Target, large ribosomal subunit protein uL23: MSWDVIKHPHVTEKAMNDMDFQNKLQFAVDDRASKGEVADAVEEQYDVTVEQVNTQNTMDGEKKAVVRLSEDDDAQEVASRIGVF

Starting antibody Fv: VH: EVQLVESGGGLVQPGGSLRLSCAASGFNFRRSRMNWVRQAPGKGLEWVGEIKSKNKGYTTHYAESVKGRFTISRDDSKNSLYLQMNSLKTEDTAVYYCARLHGGSVDGDDDKYGKAPWGQGTTVTVSS VL: DIVMTQTPLSLSVTPGQPASISCKSSQSLVNRFGFTTLNWVLQKPGQSPQRLIYEASNLDSGVPDRFSGSGSGTDFTLKISRVEAEDVGVYYCMQTLELTTFGQGTKLEIK

Computed backbone of the complex, before any changes:
Amino acid sequence: MSWDVIKHPHVTEKAMNDMDFQNKLQFAVDDRASKGEVADAVEEQYDVTVEQVNTQNTMDGEKKAVVRLSEDDDAQEVASRIGVF
Amino acid sequence: EVQLVESGGGLVQPGGSLRLSCAASGFNFRRSRMNWVRQAPGKGLEWVGEIKSKNKGYTTHYAESVKGRFTISRDDSKNSLYLQMNSLKTEDTAVYYCARLHGGSVDGDDDKYGKAPWGQGTTVTVSS
Amino acid sequence: DIVMTQTPLSLSVTPGQPASISCKSSQSLVNRFGFTTLNWVLQKPGQSPQRLIYEASNLDSGVPDRFSGSGSGTDFTLKISRVEAEDVGVYYCMQTLELTTFGQGTKLEIK
Repeated sequence: MSWDVIKHPHVTEKAMNDMDFQNKLQFAVDDRASKGEVADAVEEQYDVTVEQVNTQNTMDGEKKAVVRLSEDDDAQEVASRIGVF
Repeated sequence: EVQLVESGGGLVQPGGSLRLSCAASGFNFRRSRMNWVRQAPGKGLEWVGEIKSKNKGYTTHYAESVKGRFTISRDDSKNSLYLQMNSLKTEDTAVYYCARLHGGSVDGDDDKYGKAPWGQGTTVTVSS
Repeated sequence: DIVMTQTPLSLSVTPGQPASISCKSSQSLVNRFGFTTLNWVLQKPGQSPQRLIYEASNLDSGVPDRFSGSGSGTDFTLKISRVEAEDVGVYYCMQTLELTTFGQGTKLEIK
């Protein structure tokens, strides 16, 4: 089974507020991905420590993950590295 | 299963040295900030120090009571945390725990995240 | 260093009765992201410490819901709604905002 867990980051106003004020990043993820698989993928891809993952299905049938980073990691700095700004 | 196991405790004279080890399993050790905490006989918990992950430069911090005498290190390839204790004093007599003190919850049954494990402890006795 | 002060230091409770433990910090424990970095840790007799509560009020997995945490800023409370025999031990508050420090501990005994 060879599929990418993380599809792309979300850059909505809510995603930016989560990043700025709650140390969170949002991603579109594969609908088969568990919260643990999302955490592992985010940690490996962005070299961070994940504190919390929440997921929800969107109206599009895609899965959205809201990922809170550890206090040693800064979501704004990570977003800069992945080019969200 | 998330687990931390300390070893290397023993009896040592004042001024001596001792090296403690902690073997980690069941969680992403290489990305975790790790800690040493000690407990003197009949006393409360005292934080000894921390070491951050590789992507945070393996930065260490120590309690003032041990600074300059104790060194925390890690080997991510062996999932191992270490405490080198030099110039030991009788006041260093304690059970030493390794622990992950920082960690929230990931909703659901994923034990990799949201656990803050402590080891069983290893006893260090510094006595003439 | 952030000083953590617990009261009482010892507590004797009749089974089935509530218990309450206070923890005060020398400065606010709210981090730069707005999360409270206060934890509660229990050490049962002869056992290693275990975390019960993180971020002041969130129960760790497997912790009975008779435990609750509250407070913000500098004043925090751990409550047990109905104390059971298995709840005996020493309870510590622990901050992780700036380095890590523990309160003195509160010994809970059954009367």

The site on uL23 was largely acidic. In the starting complex, VH met a helix bearing target Asp40, Glu43 and Glu44, and loops bearing target Asp47, Asp72 and Asp73, mainly through arginines and lysines. VL placed Phe33 and Phe35 against a neighbouring patch formed by target Gln22, Asn23, Arg68 and Asp74.

All structures and outcomes reported here were predicted by a model, and none was measured in an experiment. Binder residues are marked VH or VL and numbered sequentially along each chain. Each variant was built from and compared with the reference, meaning the best design at that point, initially the starting Fv.

## Variant 1: VH 55 and VL 33

With leucine in place of VH Asn55 and glutamate in place of VL Phe33, predicted binding appeared greatly diminished. In the reference, the asparagine lay against target Asp47 and hydrogen-bonded to its backbone, while the phenylalanine rested on target Asn23 and Asp74. The variant could not be placed reliably on the target, so its contacts were unknown. Leucine cannot form a side-chain hydrogen bond, and glutamate may have been repelled by target Asp74, but the two effects could not be separated.

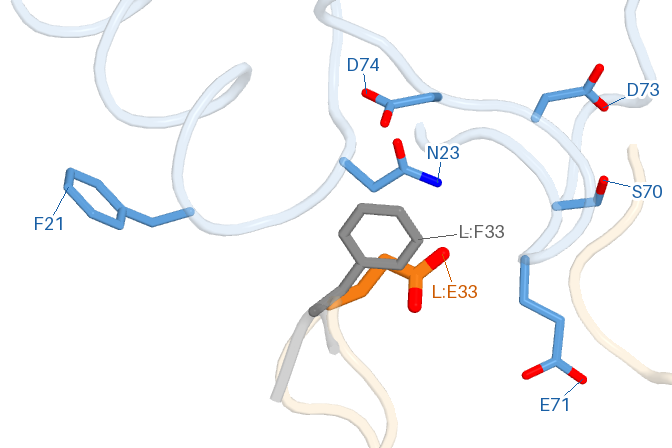
Glutamate (orange) in place of VL Phe33 (gray), with the variant overlaid on the reference pose near target Asn23, Glu71, Asp73 and Asp74 (blue). In every panel, a dashed line is a polar contact in that particular model; the text goes by what most predictions agree on, which may be fewer bonds.

## Variant 2: VH 56 and VH 111

With histidine in place of VH Lys56 and glycine in place of VH Asp111, the interface was predicted to become stronger. In CDR-H2, histidine preserved the packing against target Asp72 and the hydrogen bond to its backbone, and exchanged the salt bridge to target Asp73 for a hydrogen bond. VH position 111, in CDR-H3, had no persistent contact before or after.

The contacts did not readily explain the gain. Removing a negative charge near an acidic surface, or freeing the loop backbone, may have helped, but neither mutation was tested alone. Both were carried forward in the new reference.

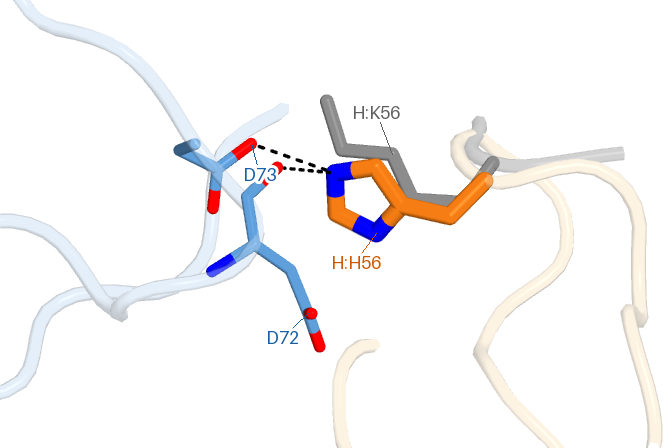
Histidine in place of VH Lys56, beside target Asp72 and Asp73.

## Variant 3: VL 33

Lysine in place of VL Phe33 was computed to be unfavorable for binding. The reference ring lay across target Asn23, Glu71 and Asp74, whereas lysine touched only Asn23 and formed no salt bridge. The bridges from VL Arg32 to target Asp74 and from VH Lys112 to target Asp40 also disappeared. Despite the nearby acids, a broad ring seemed more useful here than a flexible positive charge. The reference was retained.

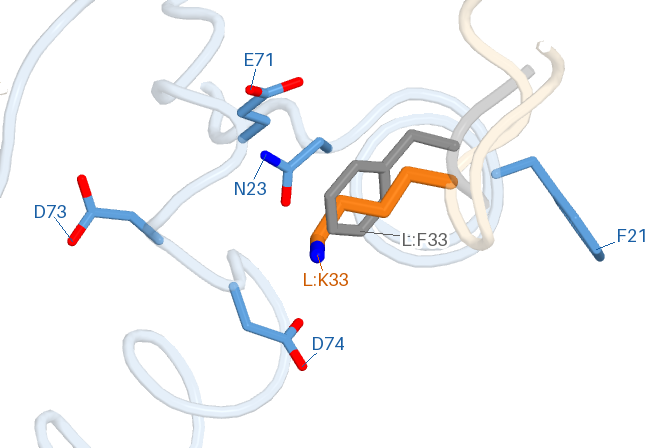
Lysine in place of VL Phe33, near target Asn23, Glu71 and Asp74.

## Variant 4: VH 113

Histidine in place of VH Tyr113 produced modelled binding roughly equivalent to that of the reference. This CDR-H3 tyrosine had covered Gly36, Ala39 and Glu43 on the target helix and hydrogen-bonded to Asp40 and Glu43. The smaller ring still reached target Gly36, Ala39 and the Asp40 side chain, but lost Glu43 and the bond to the Asp40 backbone. Those additional contacts therefore seemed to contribute little. The mutation was not adopted.

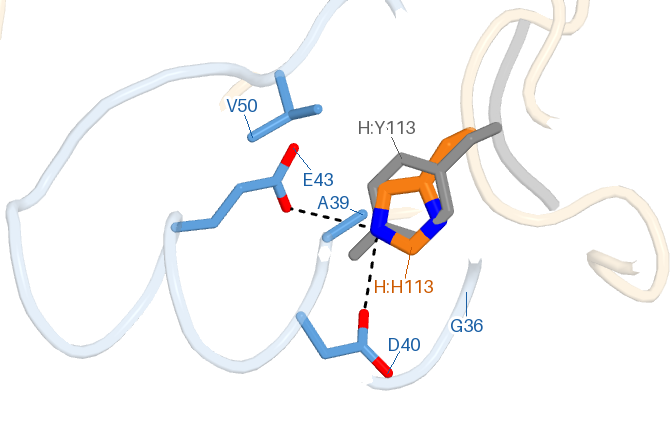
Histidine in place of VH Tyr113, near target Gly36, Ala39, Asp40 and Glu43.

## Variant 5: VH 55 and VL 33

Threonine in place of VH Asn55, together with tyrosine in place of VL Phe33, was expected to leave the Fv less able to bind. Threonine stayed against target Asp47, bonding to its side chain instead of its backbone. Tyrosine kept target Asn23, reached Gln22 and hydrogen-bonded to the Asp73 backbone, but no longer rested on Glu71 or Asp74.

Nearby, VL Asn31 gained a hydrogen bond to target Glu71, while VL Arg32 lost its salt bridge to target Asp74. The new bonds apparently did not repay the losses, and the pair was set aside.

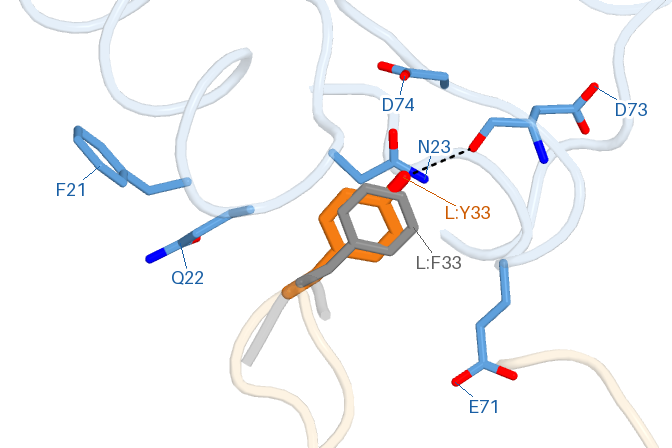
Tyrosine in place of VL Phe33, among target Gln22, Asn23, Asp73 and Asp74.

## Variant 6: VL 33

With arginine in place of VL Phe33, computed binding appeared diminished. Arginine remained against target Asn23 and formed a salt bridge with Asp74, but gave up the ring's packing on Glu71 and Asp74. The adjacent VL Arg32 lost its own bridge to target Asp74. The new charge thus seemed merely to take over an existing interaction at the cost of close packing. Phenylalanine was kept.

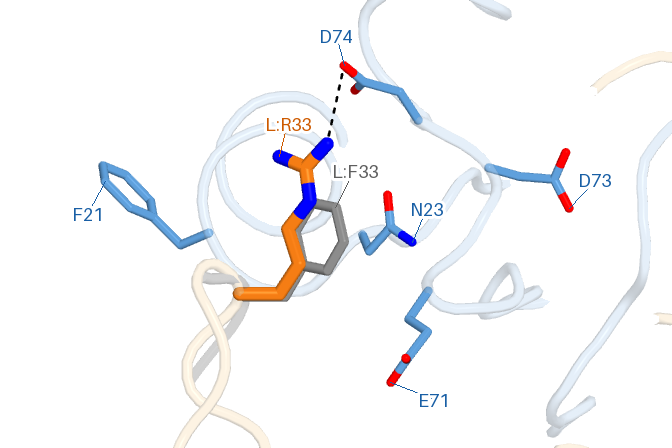
Arginine in place of VL Phe33, near target Asn23, Glu71 and Asp74.

## Variant 7: VL 31 and VL 35

With tyrosine in place of VL Asn31 and histidine in place of VL Phe35, the modelled interface became weaker. The asparagine had only grazed target Glu71, whereas tyrosine lay against it and bonded to its backbone. Histidine stayed on target Arg68 and added a hydrogen bond to it, but lost contact with Gln22.

VL Phe33 also moved from target Glu71 toward Asp20, Phe21 and Gln22. VH Arg33 lost a salt bridge to target Glu71, and VH Tyr113 lost its bond to the target Asp40 backbone. Reshaping CDR-L1 may have disturbed more than it added, though neither mutation could be singled out. Neither was kept.

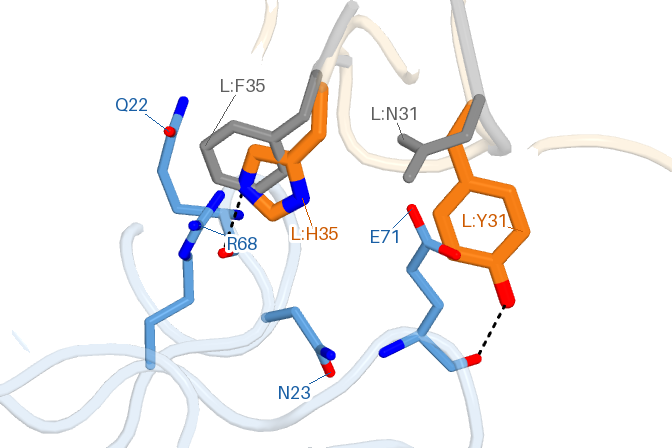
Histidine in place of VL Phe35 and tyrosine in place of VL Asn31, with target Gln22, Asn23, Arg68 and Glu71.

## Variant 8: VH 55

Threonine in place of VH Asn55, on its own, had essentially no effect on predicted binding. As in variant 5, the hydrogen bond moved from the backbone of target Asp47 to its side chain, and VL Asn31 gained a bond to target Glu71. Either small polar residue seemed adequate, which pointed to VL Tyr33 as the likely liability in variant 5. The reference was unchanged.

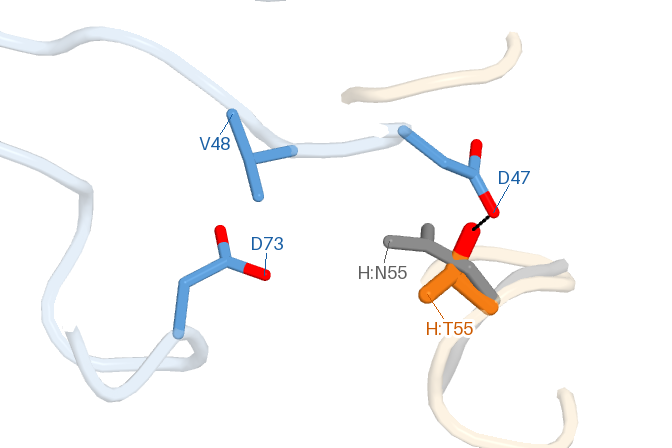
Threonine in place of VH Asn55, beside target Asp47, Val48 and Asp73.

## Variant 9: VH 106 and VL 35

Histidine in place of VH Val106 and tyrosine in place of VL Phe35 produced tighter predicted binding than the reference. The CDR-H3 valine had touched target Lys35, Gln52 and Val53, of which histidine kept only Lys35. VH Tyr113 also ceased to pack against target Glu43.

In VL, tyrosine preserved the ring contacts with target Gln22 and Arg68 and added a hydrogen bond to the Gln22 backbone. A bond gained without sacrificing packing was a plausible source of the improvement, although the histidine may also have contributed. Both mutations entered the reference.

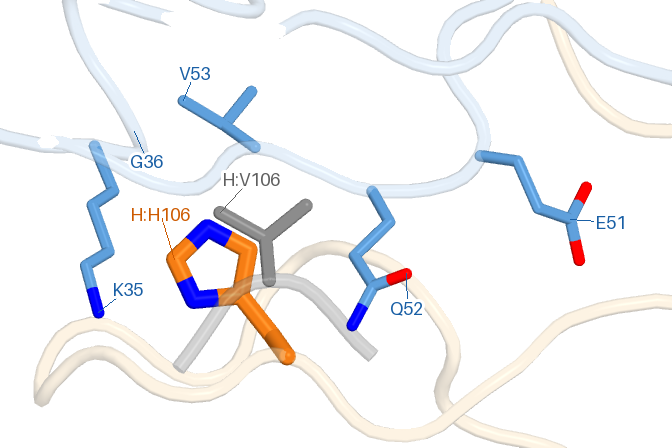
Histidine in place of VH Val106, near target Lys35, Gln52 and Val53.

## Variant 10: VH 114 and VL 35

Histidine in place of VH Gly114, with glutamate in place of VL Tyr35, was predicted to leave the Fv far less able to bind. The glycine had only brushed target Glu51, and histidine found no lasting partner. Glutamate formed a salt bridge with target Arg68, but lost all contact with Gln22 and sat close to the similarly charged Glu71. Repulsion and loss of the ring probably outweighed the bridge, and replacing glycine may also have strained CDR-H3. The reference stood.

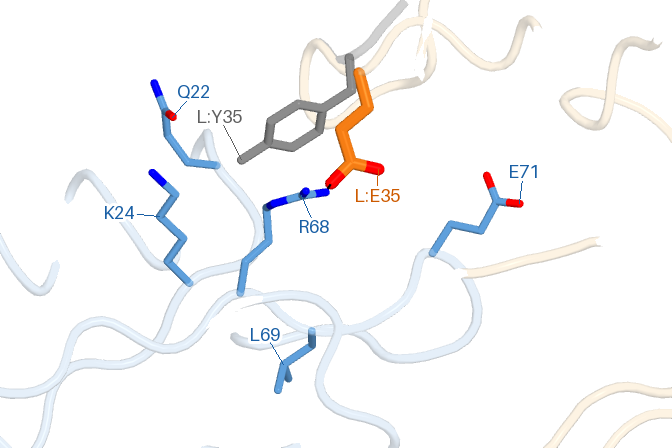
Glutamate in place of VL Tyr35, near target Gln22, Arg68 and Glu71.

## Variant 11: VH 110 and VL 35

With asparagine in place of VH Asp110 and phenylalanine in place of VL Tyr35, modelled binding appeared sharply diminished. The aspartate had made glancing contact with target Ser34 through Glu37, and asparagine made no stable contact. Phenylalanine still lay on target Gln22 and Arg68 but lacked the hydroxyl for bonding to the Gln22 backbone. Elsewhere, VH Arg31 gained packing against target Asp47.

The result was consistent with a useful role for the hydroxyl, but these modest changes did not fully explain so large a drop. Both mutations were discarded.

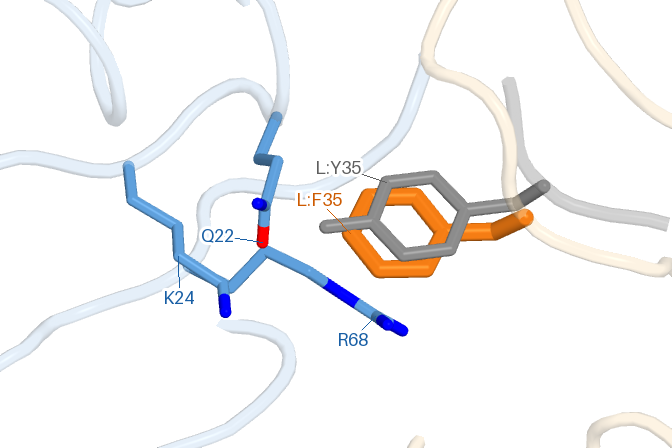
Phenylalanine in place of VL Tyr35, beside target Gln22, Lys24 and Arg68.

## Variant 12: VH 107 and VH 113

With serine in place of VH Asp107 and phenylalanine in place of VH Tyr113, the predicted interface became neither clearly stronger nor weaker. The aspartate's backbone had hydrogen-bonded to target Lys35, whereas serine held no steady contact. The ring left target Gly36 and Ala39 for Glu51, and VH His56 lost packing against target Asp73. This part of CDR-H3 seemed to tolerate more than one arrangement. Neither mutation was carried forward.

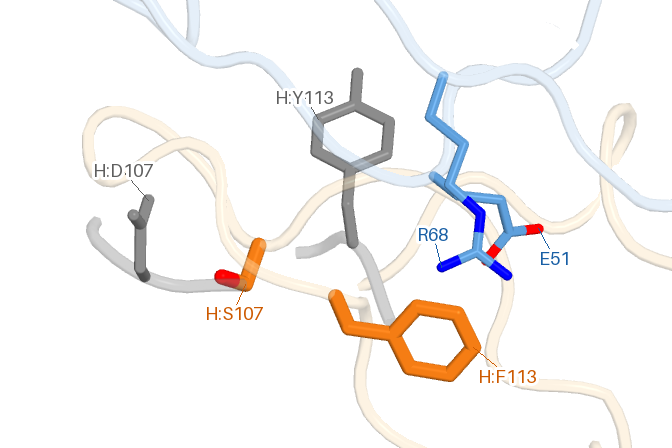
Phenylalanine in place of VH Tyr113 and serine in place of VH Asp107, with target Glu51 and Arg68 and the reference overlaid on the new pose.

## Variant 13: VL 33 and VL 35

Tyrosine in place of VL Phe33, combined with valine in place of VL Tyr35, was computed to be strongly unfavorable. The new tyrosine lay on target Gln22 and Asn23, leaving Glu71 and Asp74, and VL Arg32 again lost its salt bridge to target Asp74. Valine touched target Arg68 but neither packed against nor bonded to Gln22, presumably because it is short and nonpolar. Disturbing both aromatic positions of CDR-L1 probably compounded the cost. The reference was retained.

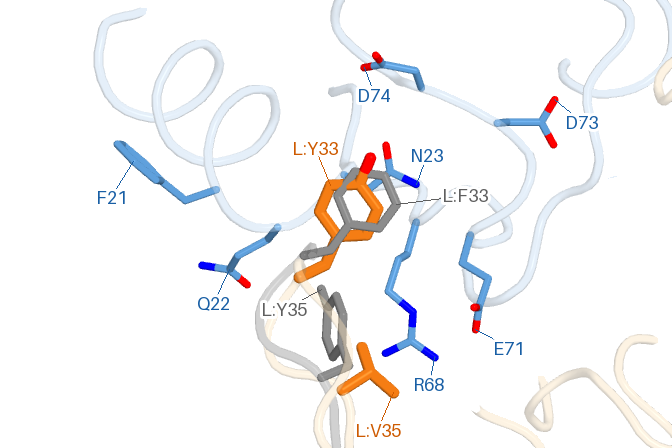
Tyrosine in place of VL Phe33 and valine in place of VL Tyr35, with target Gln22, Asn23, Arg68, Glu71 and Asp74.

## Variant 14: VH 113

Proline in place of VH Tyr113 produced tighter computed binding than the reference. Tyrosine had rested on Gly36 and Ala39 of the target helix, whereas proline lay against Gln52 on a target strand. VH Asp109 now settled against target Ser34, hydrogen-bonding to it and to the Gly36 backbone.

Proline restricts the backbone, and it may have favored a CDR-H3 shape that brought other residues to the target. That reading fitted the earlier indifference to histidine or phenylalanine, which suggested that tyrosine's particular contacts were dispensable. This variant became the reference.

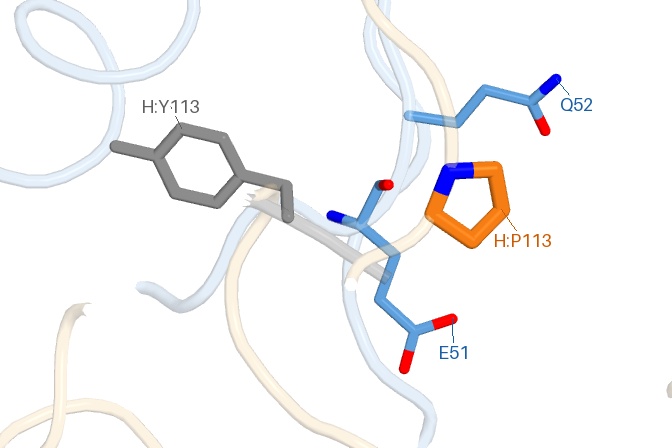
Proline in place of VH Tyr113, near target Glu51 and Gln52, with the earlier binder overlaid on the new pose.

## Variant 15: VH 31 and VH 113

Lysine in place of VH Arg31 and glutamine in place of VH Pro113 were expected to leave the Fv less able to bind. In CDR-H1, lysine kept the contacts with target Glu43 and Thr49 and the salt bridge to Asp47. It lost the bridge to target Glu44, the bond to the Val48 backbone and the packing against Asp47. Glutamine gave up target Gln52 without finding another partner.

VH Ser105 lost a bond to target Glu43, and VH His106 lost target Gly36 and Asp40. New bonds from VH Gly104 to target Glu51 and from VL Arg32 to the target Glu71 backbone apparently did not compensate. Arginine's wider hydrogen-bonding reach and proline's rigidity may both have mattered. The reference stood.

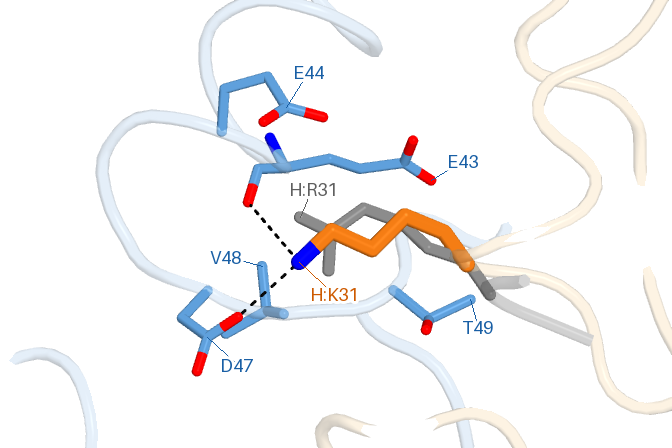
Lysine in place of VH Arg31, among target Glu43, Glu44, Asp47, Val48 and Thr49.

## Final design and target preferences

Variant 14 was the best design overall, with predicted binding far better than that of the starting Fv. It carried VH His56, His106, Gly111 and Pro113, and VL Tyr35.

Final sequence: VH: EVQLVESGGGLVQPGGSLRLSCAASGFNFRRSRMNWVRQAPGKGLEWVGEIKSKNHGYTTHYAESVKGRFTISRDDSKNSLYLQMNSLKTEDTAVYYCARLHGGSHDGDDGKPGKAPWGQGTTVTVSS VL: DIVMTQTPLSLSVTPGQPASISCKSSQSLVNRFGYTTLNWVLQKPGQSPQRLIYEASNLDSGVPDRFSGSGSGTDFTLKISRVEAEDVGVYYCMQTLELTTFGQGTKLEIK

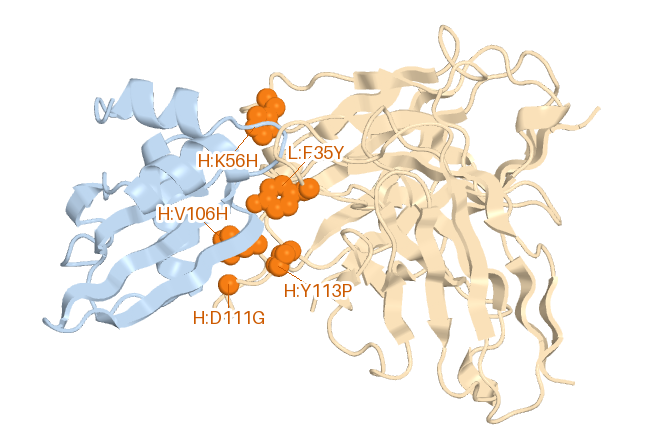
The whole final complex, with the target in pale blue, the binder in pale orange and the side chains that differ from the start as orange spheres.

The predictions favored a binder that met the target's acids with well-placed basic residues. VH Arg30 and Arg31 served target Glu44 and Asp47, VH Arg33 and Lys52 served target Glu71 and Asp72, and VL Arg32 served target Asp74. Of these, only VH Arg31 was varied, so support for the others came from contacts. Beside them, VH 55 accepted asparagine or threonine, and histidine sufficed at VH 56.

In CDR-L1, the predictions favored phenylalanine at VL 33, against target Asn23 and Glu71, and tyrosine at VL 35, against target Gln22 and Arg68. In CDR-H3, they favored proline at VH 113, apparently for loop shape. In that loop, VH His106 and Gly111, each introduced alongside another mutation, made backbone-to-backbone bonds with target Val50 and Val53, while VH Ser105, His106 and Asp109 bonded to target Glu43, Asp40 and Ser34.

The predictions disfavored a charge or an added hydroxyl at VL 33, and every variant with histidine, glutamate or valine at VL 35 fared worse, although each carried a second mutation. A new salt bridge or hydrogen bond in CDR-L1 did not improve predicted binding when it displaced ring packing or an existing charge pair.